# A minibinder on the sheet of ribosomal protein bS6

The surface covered by this binder was a β-sheet face of small ribosomal subunit protein bS6 from a Deltaproteobacteria bacterium, together with a proline-rich loop and a helical tail. Nonpolar side chains lay among arginines and glutamates. The binder was a three-helix protein of 76 residues. All structures and outcomes here were computed predictions, untested by experiment.

Target sequence: MPDRRYETLVLLHPDLGEPAAKELAERVKKLIEDQGGTVGQMQEWGLRELAYVLAKQRRAFYVLFEYRSTPKALLEIERNLKLMDRVLRFVSVRQAENAPPTPPRPVAARRPEREEPEFEGAAEFEGLNEEVP

Starting binder sequence: GREERRRRLREIFERLFREFKEKSEPDAEVYQEYAIRGLNFLLLFLEKAEDEEEKEEFLDLFMEFRRKLIEYMERQ

Structure prediction before any mutation:
Amino acid sequence: MPDRRYETLVLLHPDLGEPAAKELAERVKKLIEDQGGTVGQMQEWGLRELAYVLAKQRRAFYVLFEYRSTPKALLEIERNLKLMDRVLRFVSVRQAENAPPTPPRPVAARRPEREEPEFEGAAEFEGLNEEVP
Amino acid sequence: GREERRRRLREIFERLFREFKEKSEPDAEVYQEYAIRGLNFLLLFLEKAEDEEEKEEFLDLFMEFRRKLIEYMERQ
């Protein structure tokens, strides 16, 4: 089967701390490679607020992986991600071959500062919970 | 039901995209903020999805939203 472009966003446990979060992200990269995938880029988006509580957490480290793999490899990658204790959640999306890559930014430019309106997102989720049965 | 959830998520992504366009020259950092907001809504909807077909529909909406953000940013 031919390989396809995928993007997987991974949310890591906030208690890890930056060094351990980076180590876990490298383990995910190795997992992708071990399943025969080719990682085009890995972007660490840093520790960010969540709009709702996920696994008793209000924050997560976000890491983006853009890679190529077969669909079978993707299933194995996701199966293994489910087994990783400090991976809170992940979402994979198949990308069109001509889709532009996600623009990178330097890791050093991502200082841990308050940069997002956390309360605005929470209000939207509260109303949504009543509308999504 | 299913149609209402799909319409609701599409409306959320459309609103987020309008807000994104209102930023003066959005860059990668602004993109990340809005991608994360969209992801958080997607995760909530995925928890409510009734089957795999509905999950795929939500993922398609998110992919379209992501693409719109990046394409707009590149034209800047």

A script chose the mutations, always in the binder, and applied them to the best design so far. Only designs predicted to bind better were carried forward.

## Helix 2 beside tryptophan and arginine

Q32I replaced a glutamine that rested on target W45 and hydrogen-bonded to target R48 and R105. When it was introduced into the starting design, predicted binding was improved, and the mutation was kept. Isoleucine gave up the hydrogen bonds and lay against target W45 and R105. A branched nonpolar group probably suited the tryptophan ring and the arginine's hydrocarbon stem.

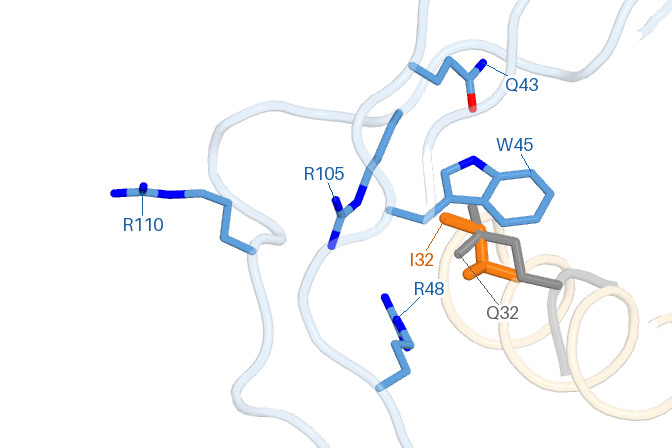
Q32I, with the old side chain gray, the new one orange, and target residues including W45, R48 and R105 blue. Throughout, dashed lines are the polar contacts of just the one model drawn; the text counts only contacts that most of the models share.

I32V shortened that isoleucine beside target W45 and R105. When it entered the best design so far, predicted binding held steady, so isoleucine stayed. Valine retained only the tryptophan contact, suggesting that covering the ring mattered more than reaching the arginine.

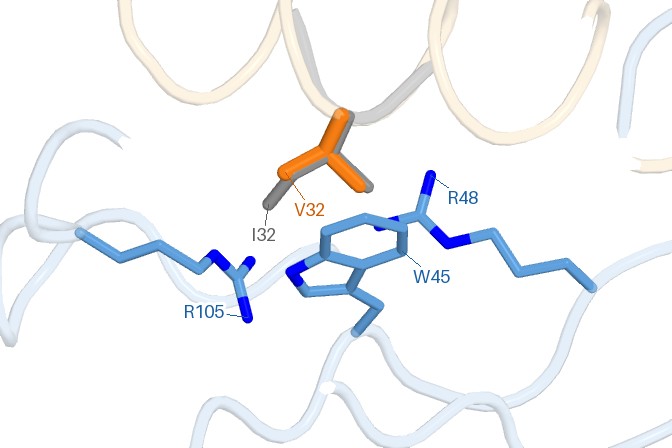
I32V with target W45, R48 and R105.

E29Q neutralized a glutamate that formed salt bridges with target R48 and R105. The prediction: a far worse binder. Glutamine merely grazed target R48, A109 and R111. Since the two side chains are similar in size, the lost negative charge was the likely cause.

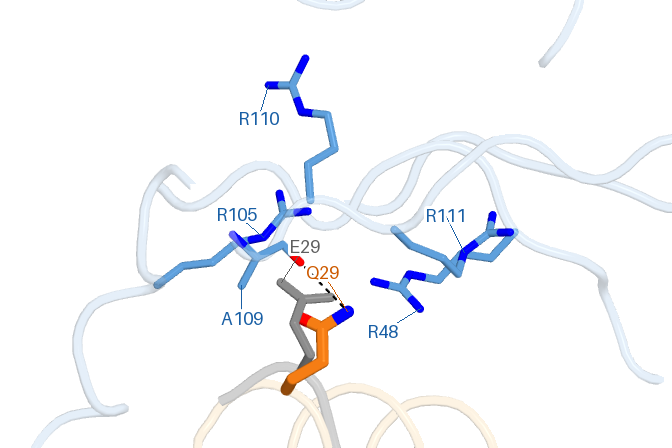
E29Q with target R48, R105, A109 and R111.

## The target's tail and proline-rich loop

F45L removed a helix 2 ring that touched target F125 and L128 in the tail. Against the best design so far, it was predicted to leave a poorer binder. Leucine reached only target F125, and perhaps covered this nonpolar patch less fully.

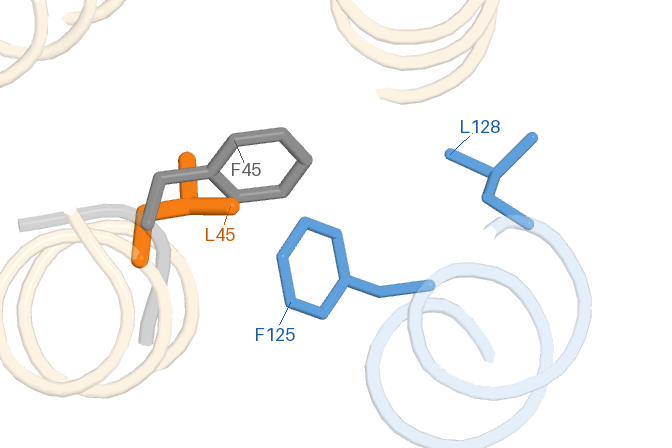
F45L with target F125 and L128.

K48R exchanged a helix 2 lysine lying against target F125 and N129. Benchmarked against the best design so far, the variant ranked about equally for predicted binding. Arginine kept the positive charge and the contact with target F125, so touching the asparagine seemed dispensable.

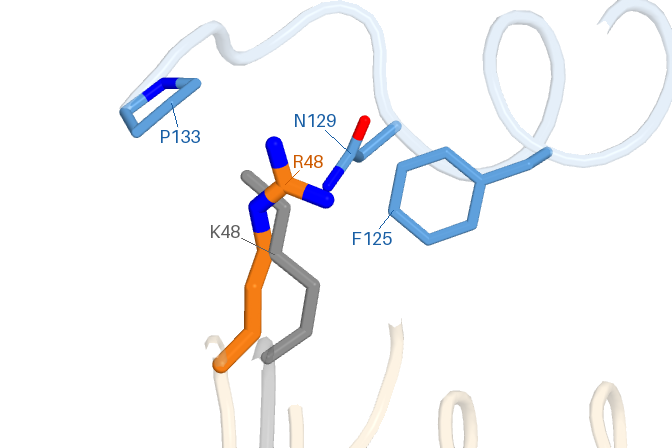
K48R with target F125, N129 and P133.

I70T altered a helix 3 residue nestled against target P100, T102 and P103 in the loop. When it was introduced, modelled binding was improved, and this became the best design so far. Threonine itself only brushed the loop. Binder Y31 left target W45 to touch target P103 and hydrogen-bond to target T102, which lost its bond to binder R66. Binder L42 also met target V91. The benefit may have come from this rearrangement, since threonine's own contacts did not explain it.

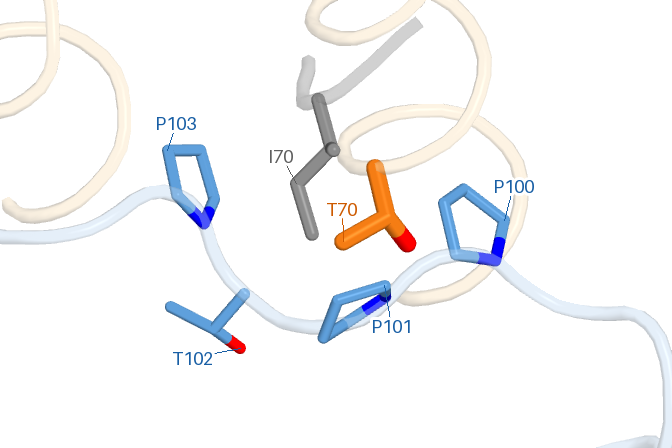
I70T with target P100, P101, T102 and P103.

## Helix 2 between sheet and tail

L44F/F45Q changed neighbors: binder L44 touched target Y52 and F125, while binder F45 now touched target L128. With both mutations in place, predicted binding declined sharply. The binder shifted on the target, the new phenylalanine retained only target Y52, and glutamine found no stable partner. Lost nonpolar contact with the tail was a plausible cause, though neither mutation could be blamed alone.

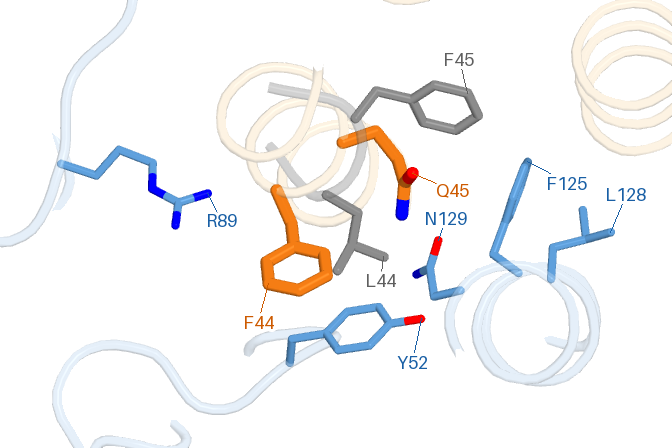
L44F/F45Q with target Y52, F125 and L128.

N40E replaced an asparagine that touched target L50, A51 and F119 and hydrogen-bonded to target Y62 and the backbone of target A51. The computed result: a worse binder. Glutamate kept the backbone bond and reached target Y52, but lost target Y62 and F119. The site probably favored a shorter, neutral amide, which can both donate and accept hydrogen bonds.

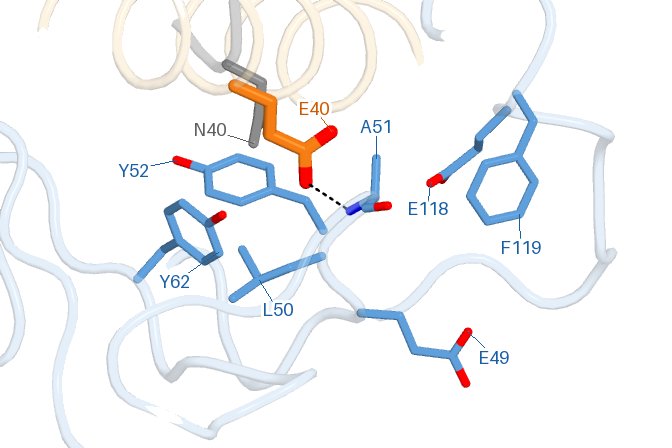
N40E with target L50, A51, Y52 and Y62.

## Along the tail and loop

K48I removed the charge from a lysine that by now leaned on target V132. Against the best design so far, it was predicted to leave binding essentially unchanged. Isoleucine touched the same valine. Together with K48R, this suggested a position with little preference for charge or shape.

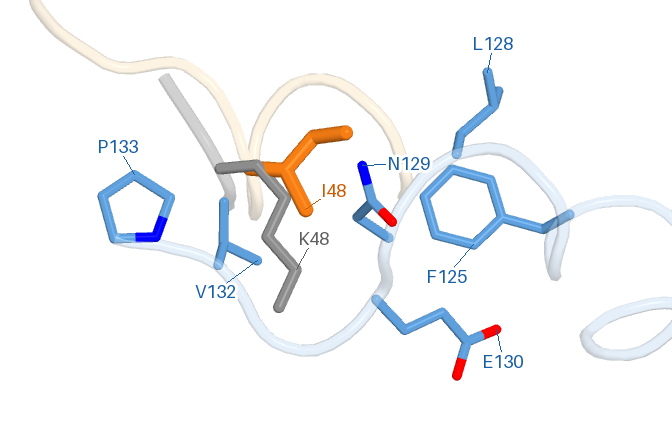
K48I with target F125, N129 and V132.

E71L swapped a helix 3 glutamate resting on target P100. Compared with the best design so far, the variant ranked about equally for modelled binding. Leucine met the same proline, and its greater hydrophobicity apparently added little.

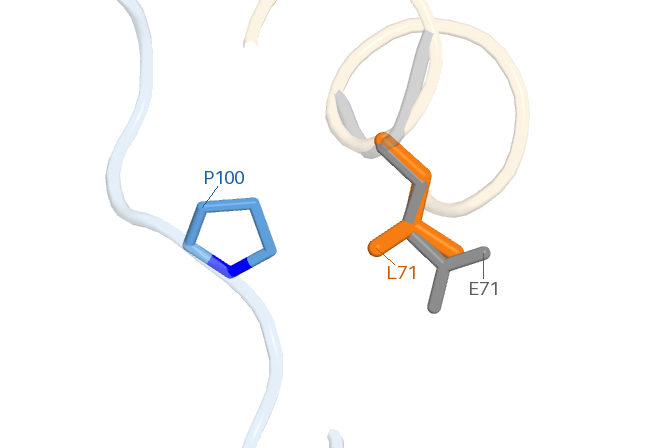
E71L with target P100.

F41N took away a helix 2 ring that contacted target E124 and F125. When it was introduced, predicted binding was left much the same. Asparagine had no lasting target contact, while binder E47 gained a salt bridge to target R89. That bridge may have compensated, or the ring may have contributed little.

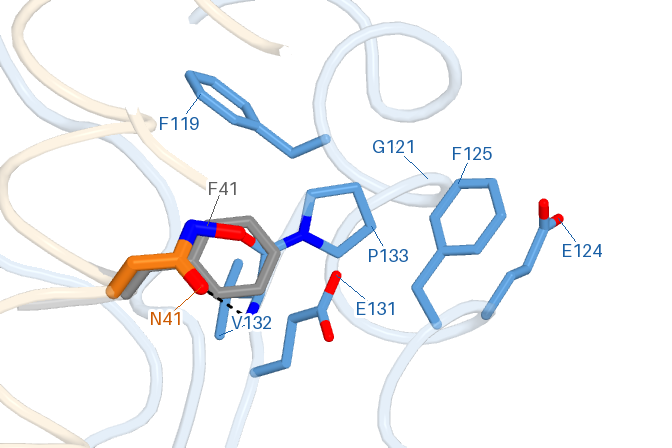
F41N with target F119, E124 and F125.

## Across the sheet

E47D/L59K changed a helix 2 glutamate that only skimmed target R89 and a helix 3 leucine lying on target V93. When the pair entered the best design so far, predicted binding improved, and both were kept. Aspartate formed a salt bridge with target R89, while lysine preserved the valine contact and hydrogen-bonded to the backbone of target S92. Elsewhere, binder R37 paired with target E124, and binder R66 took back the bond to target T102 from binder Y31. Adding polar links while keeping the valine covered probably helped, but the credit could not be divided between the mutations.

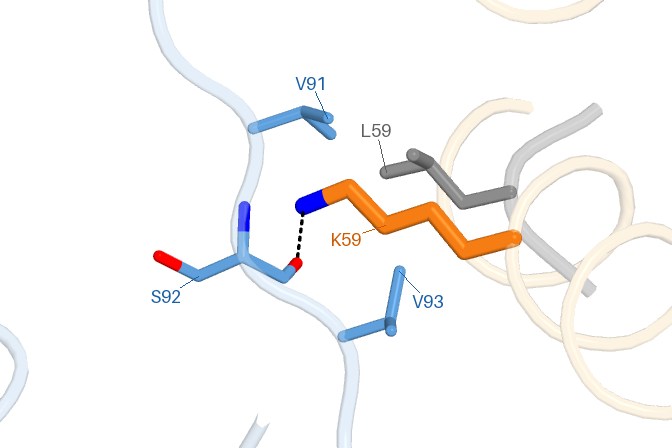
L59K with target V91, S92 and V93.

G1V/I32L altered the binder's first residue, in faint contact with target P133, and the isoleucine against target W45 and R105. The modelled outcome: a much worse binder. Valine had no steady partner, leucine kept both of isoleucine's, and the bridge from binder R37 to target E124 disappeared. Leucine lacks the β-branch shared by isoleucine and valine, which might have mattered at position 32, but the contacts did not settle which mutation was responsible.

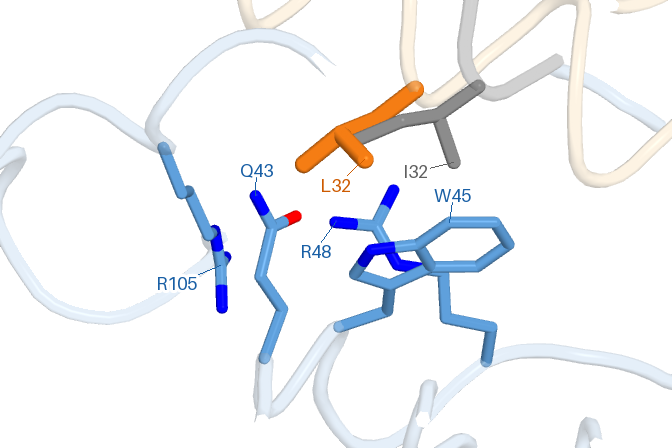
I32L with target W45, R48 and R105.

L43F enlarged a helix 2 leucine seated among target Y52, R89 and V91. Against the best design so far, it was predicted to give an equivalent binder, so leucine remained. The ring additionally reached target L11 and F90. There seemed to be room for more bulk, but no reward for it.

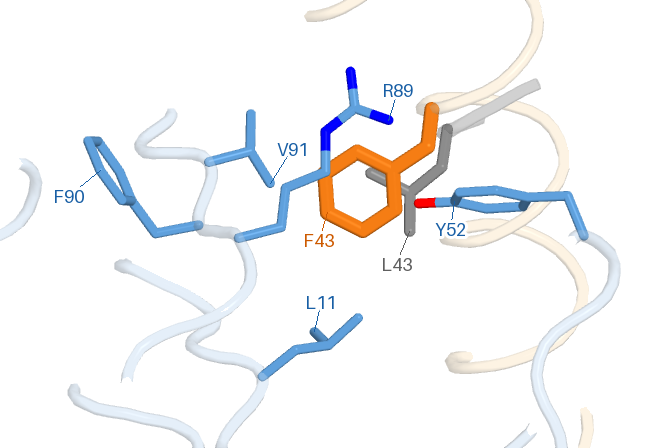
L43F with target L11, Y52, R89, F90 and V91.

L43G removed that same side chain from among target Y52, R89 and V91. Benchmarked against the best design so far, the variant ranked far lower for predicted binding. Glycine made only a backbone hydrogen bond to target R89, and binder N40 and K59 lost their bonds to the target backbone. An unfilled space and glycine's tendency to loosen helices were both likely contributors.

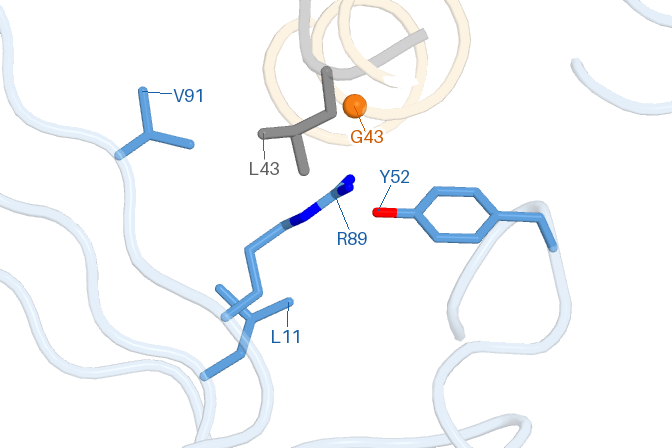
L43G with target L11, Y52, R89 and V91.

L43F/M73F combined the ring substitution at that leucine with replacement of a helix 3 methionine touching target P103. When both were introduced, computed binding was essentially unchanged. Binder F73 kept the proline contact, while binder F43 gained target L11 and F90 but lost target Y52. Binder N40 also lost its backbone bond, so gains and losses may have balanced.

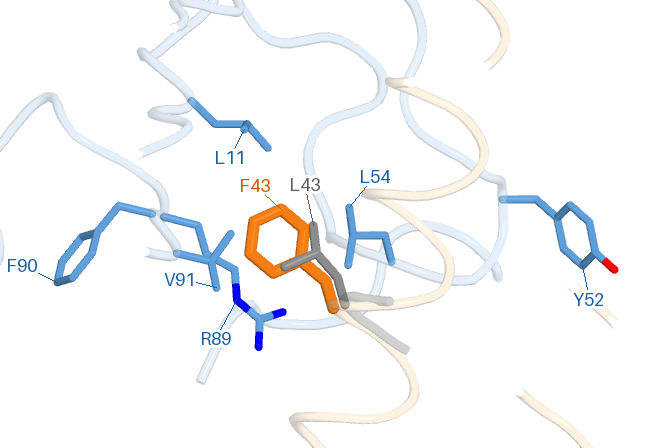
L43F, from L43F/M73F, with target L11, Y52, R89, F90 and V91.

## Helix 1 and the loop-facing edge

F17M changed a helix 1 residue with no consistent target contact. With it in place, predicted binding held steady. Methionine likewise stayed clear of the target, which probably explained the indifference.

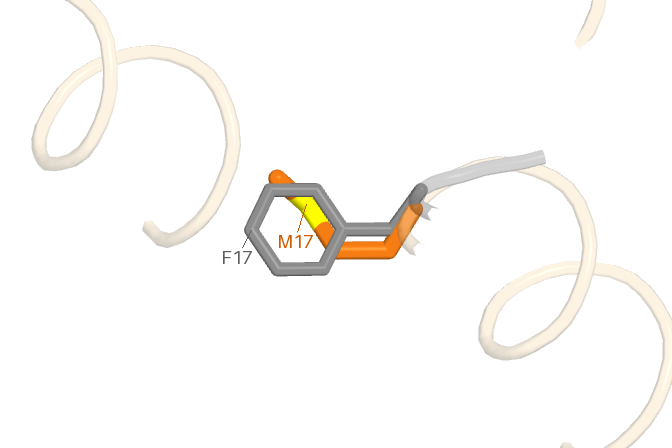
F17M, with no target residue near enough to be drawn.

A28S/E74N replaced a helix 2 alanine that grazed target P104, R105 and P106, and a helix 3 glutamate against target P100. The prediction: no appreciable change in binding. Serine remained in glancing contact, and asparagine only brushed the proline. Both positions appeared too peripheral for these substitutions to matter.

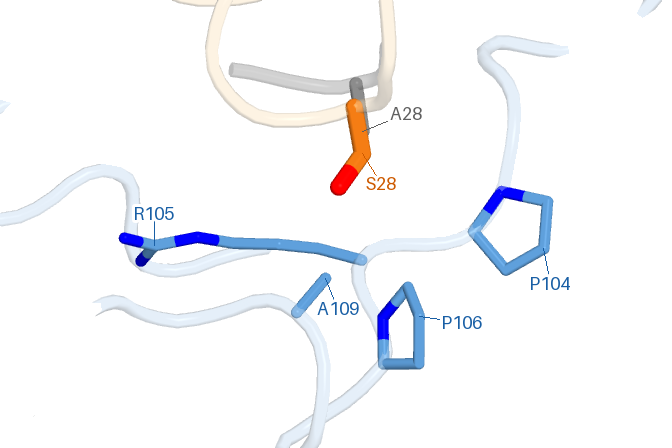
A28S with target P104, R105, P106 and A109.

## The interface as a whole

The best design overall carried Q32I/E47D/L59K/I70T and was predicted to bind far better than the starting design.

Final binder sequence: GREERRRRLREIFERLFREFKEKSEPDAEVYIEYAIRGLNFLLLFLDKAEDEEEKEEFKDLFMEFRRKLTEYMERQ

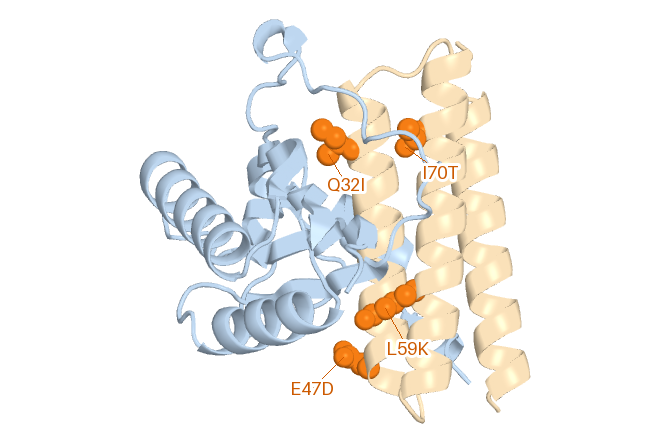
The final complex, with the target pale blue, the binder pale orange, and side chains that differ from the start as orange spheres.

The predictions favored a largely nonpolar helix 2 face: a β-branched side chain at binder position 32 against target W45, leucine or phenylalanine at binder position 43 over the sheet, and phenylalanine at binder position 45 toward the tail. Binder I36, L39 and F62 also covered the sheet, although they were never varied.

Around that face, the predictions favored a negative charge at binder position 29 for target R48 and R105, and asparagine at binder position 40 for target A51 and Y62. Binder D47 and K59 were favored as a pair, as was the smaller threonine at binder position 70 beside the loop. Binder positions 41, 48 and 71 tolerated the substitutions tried.

The changes to avoid, by the same predictions, were neutralizing binder E29, putting glutamate at position 40, shrinking F45 and stripping away the side chain of L43, along with the combinations L44F/F45Q and G1V/I32L.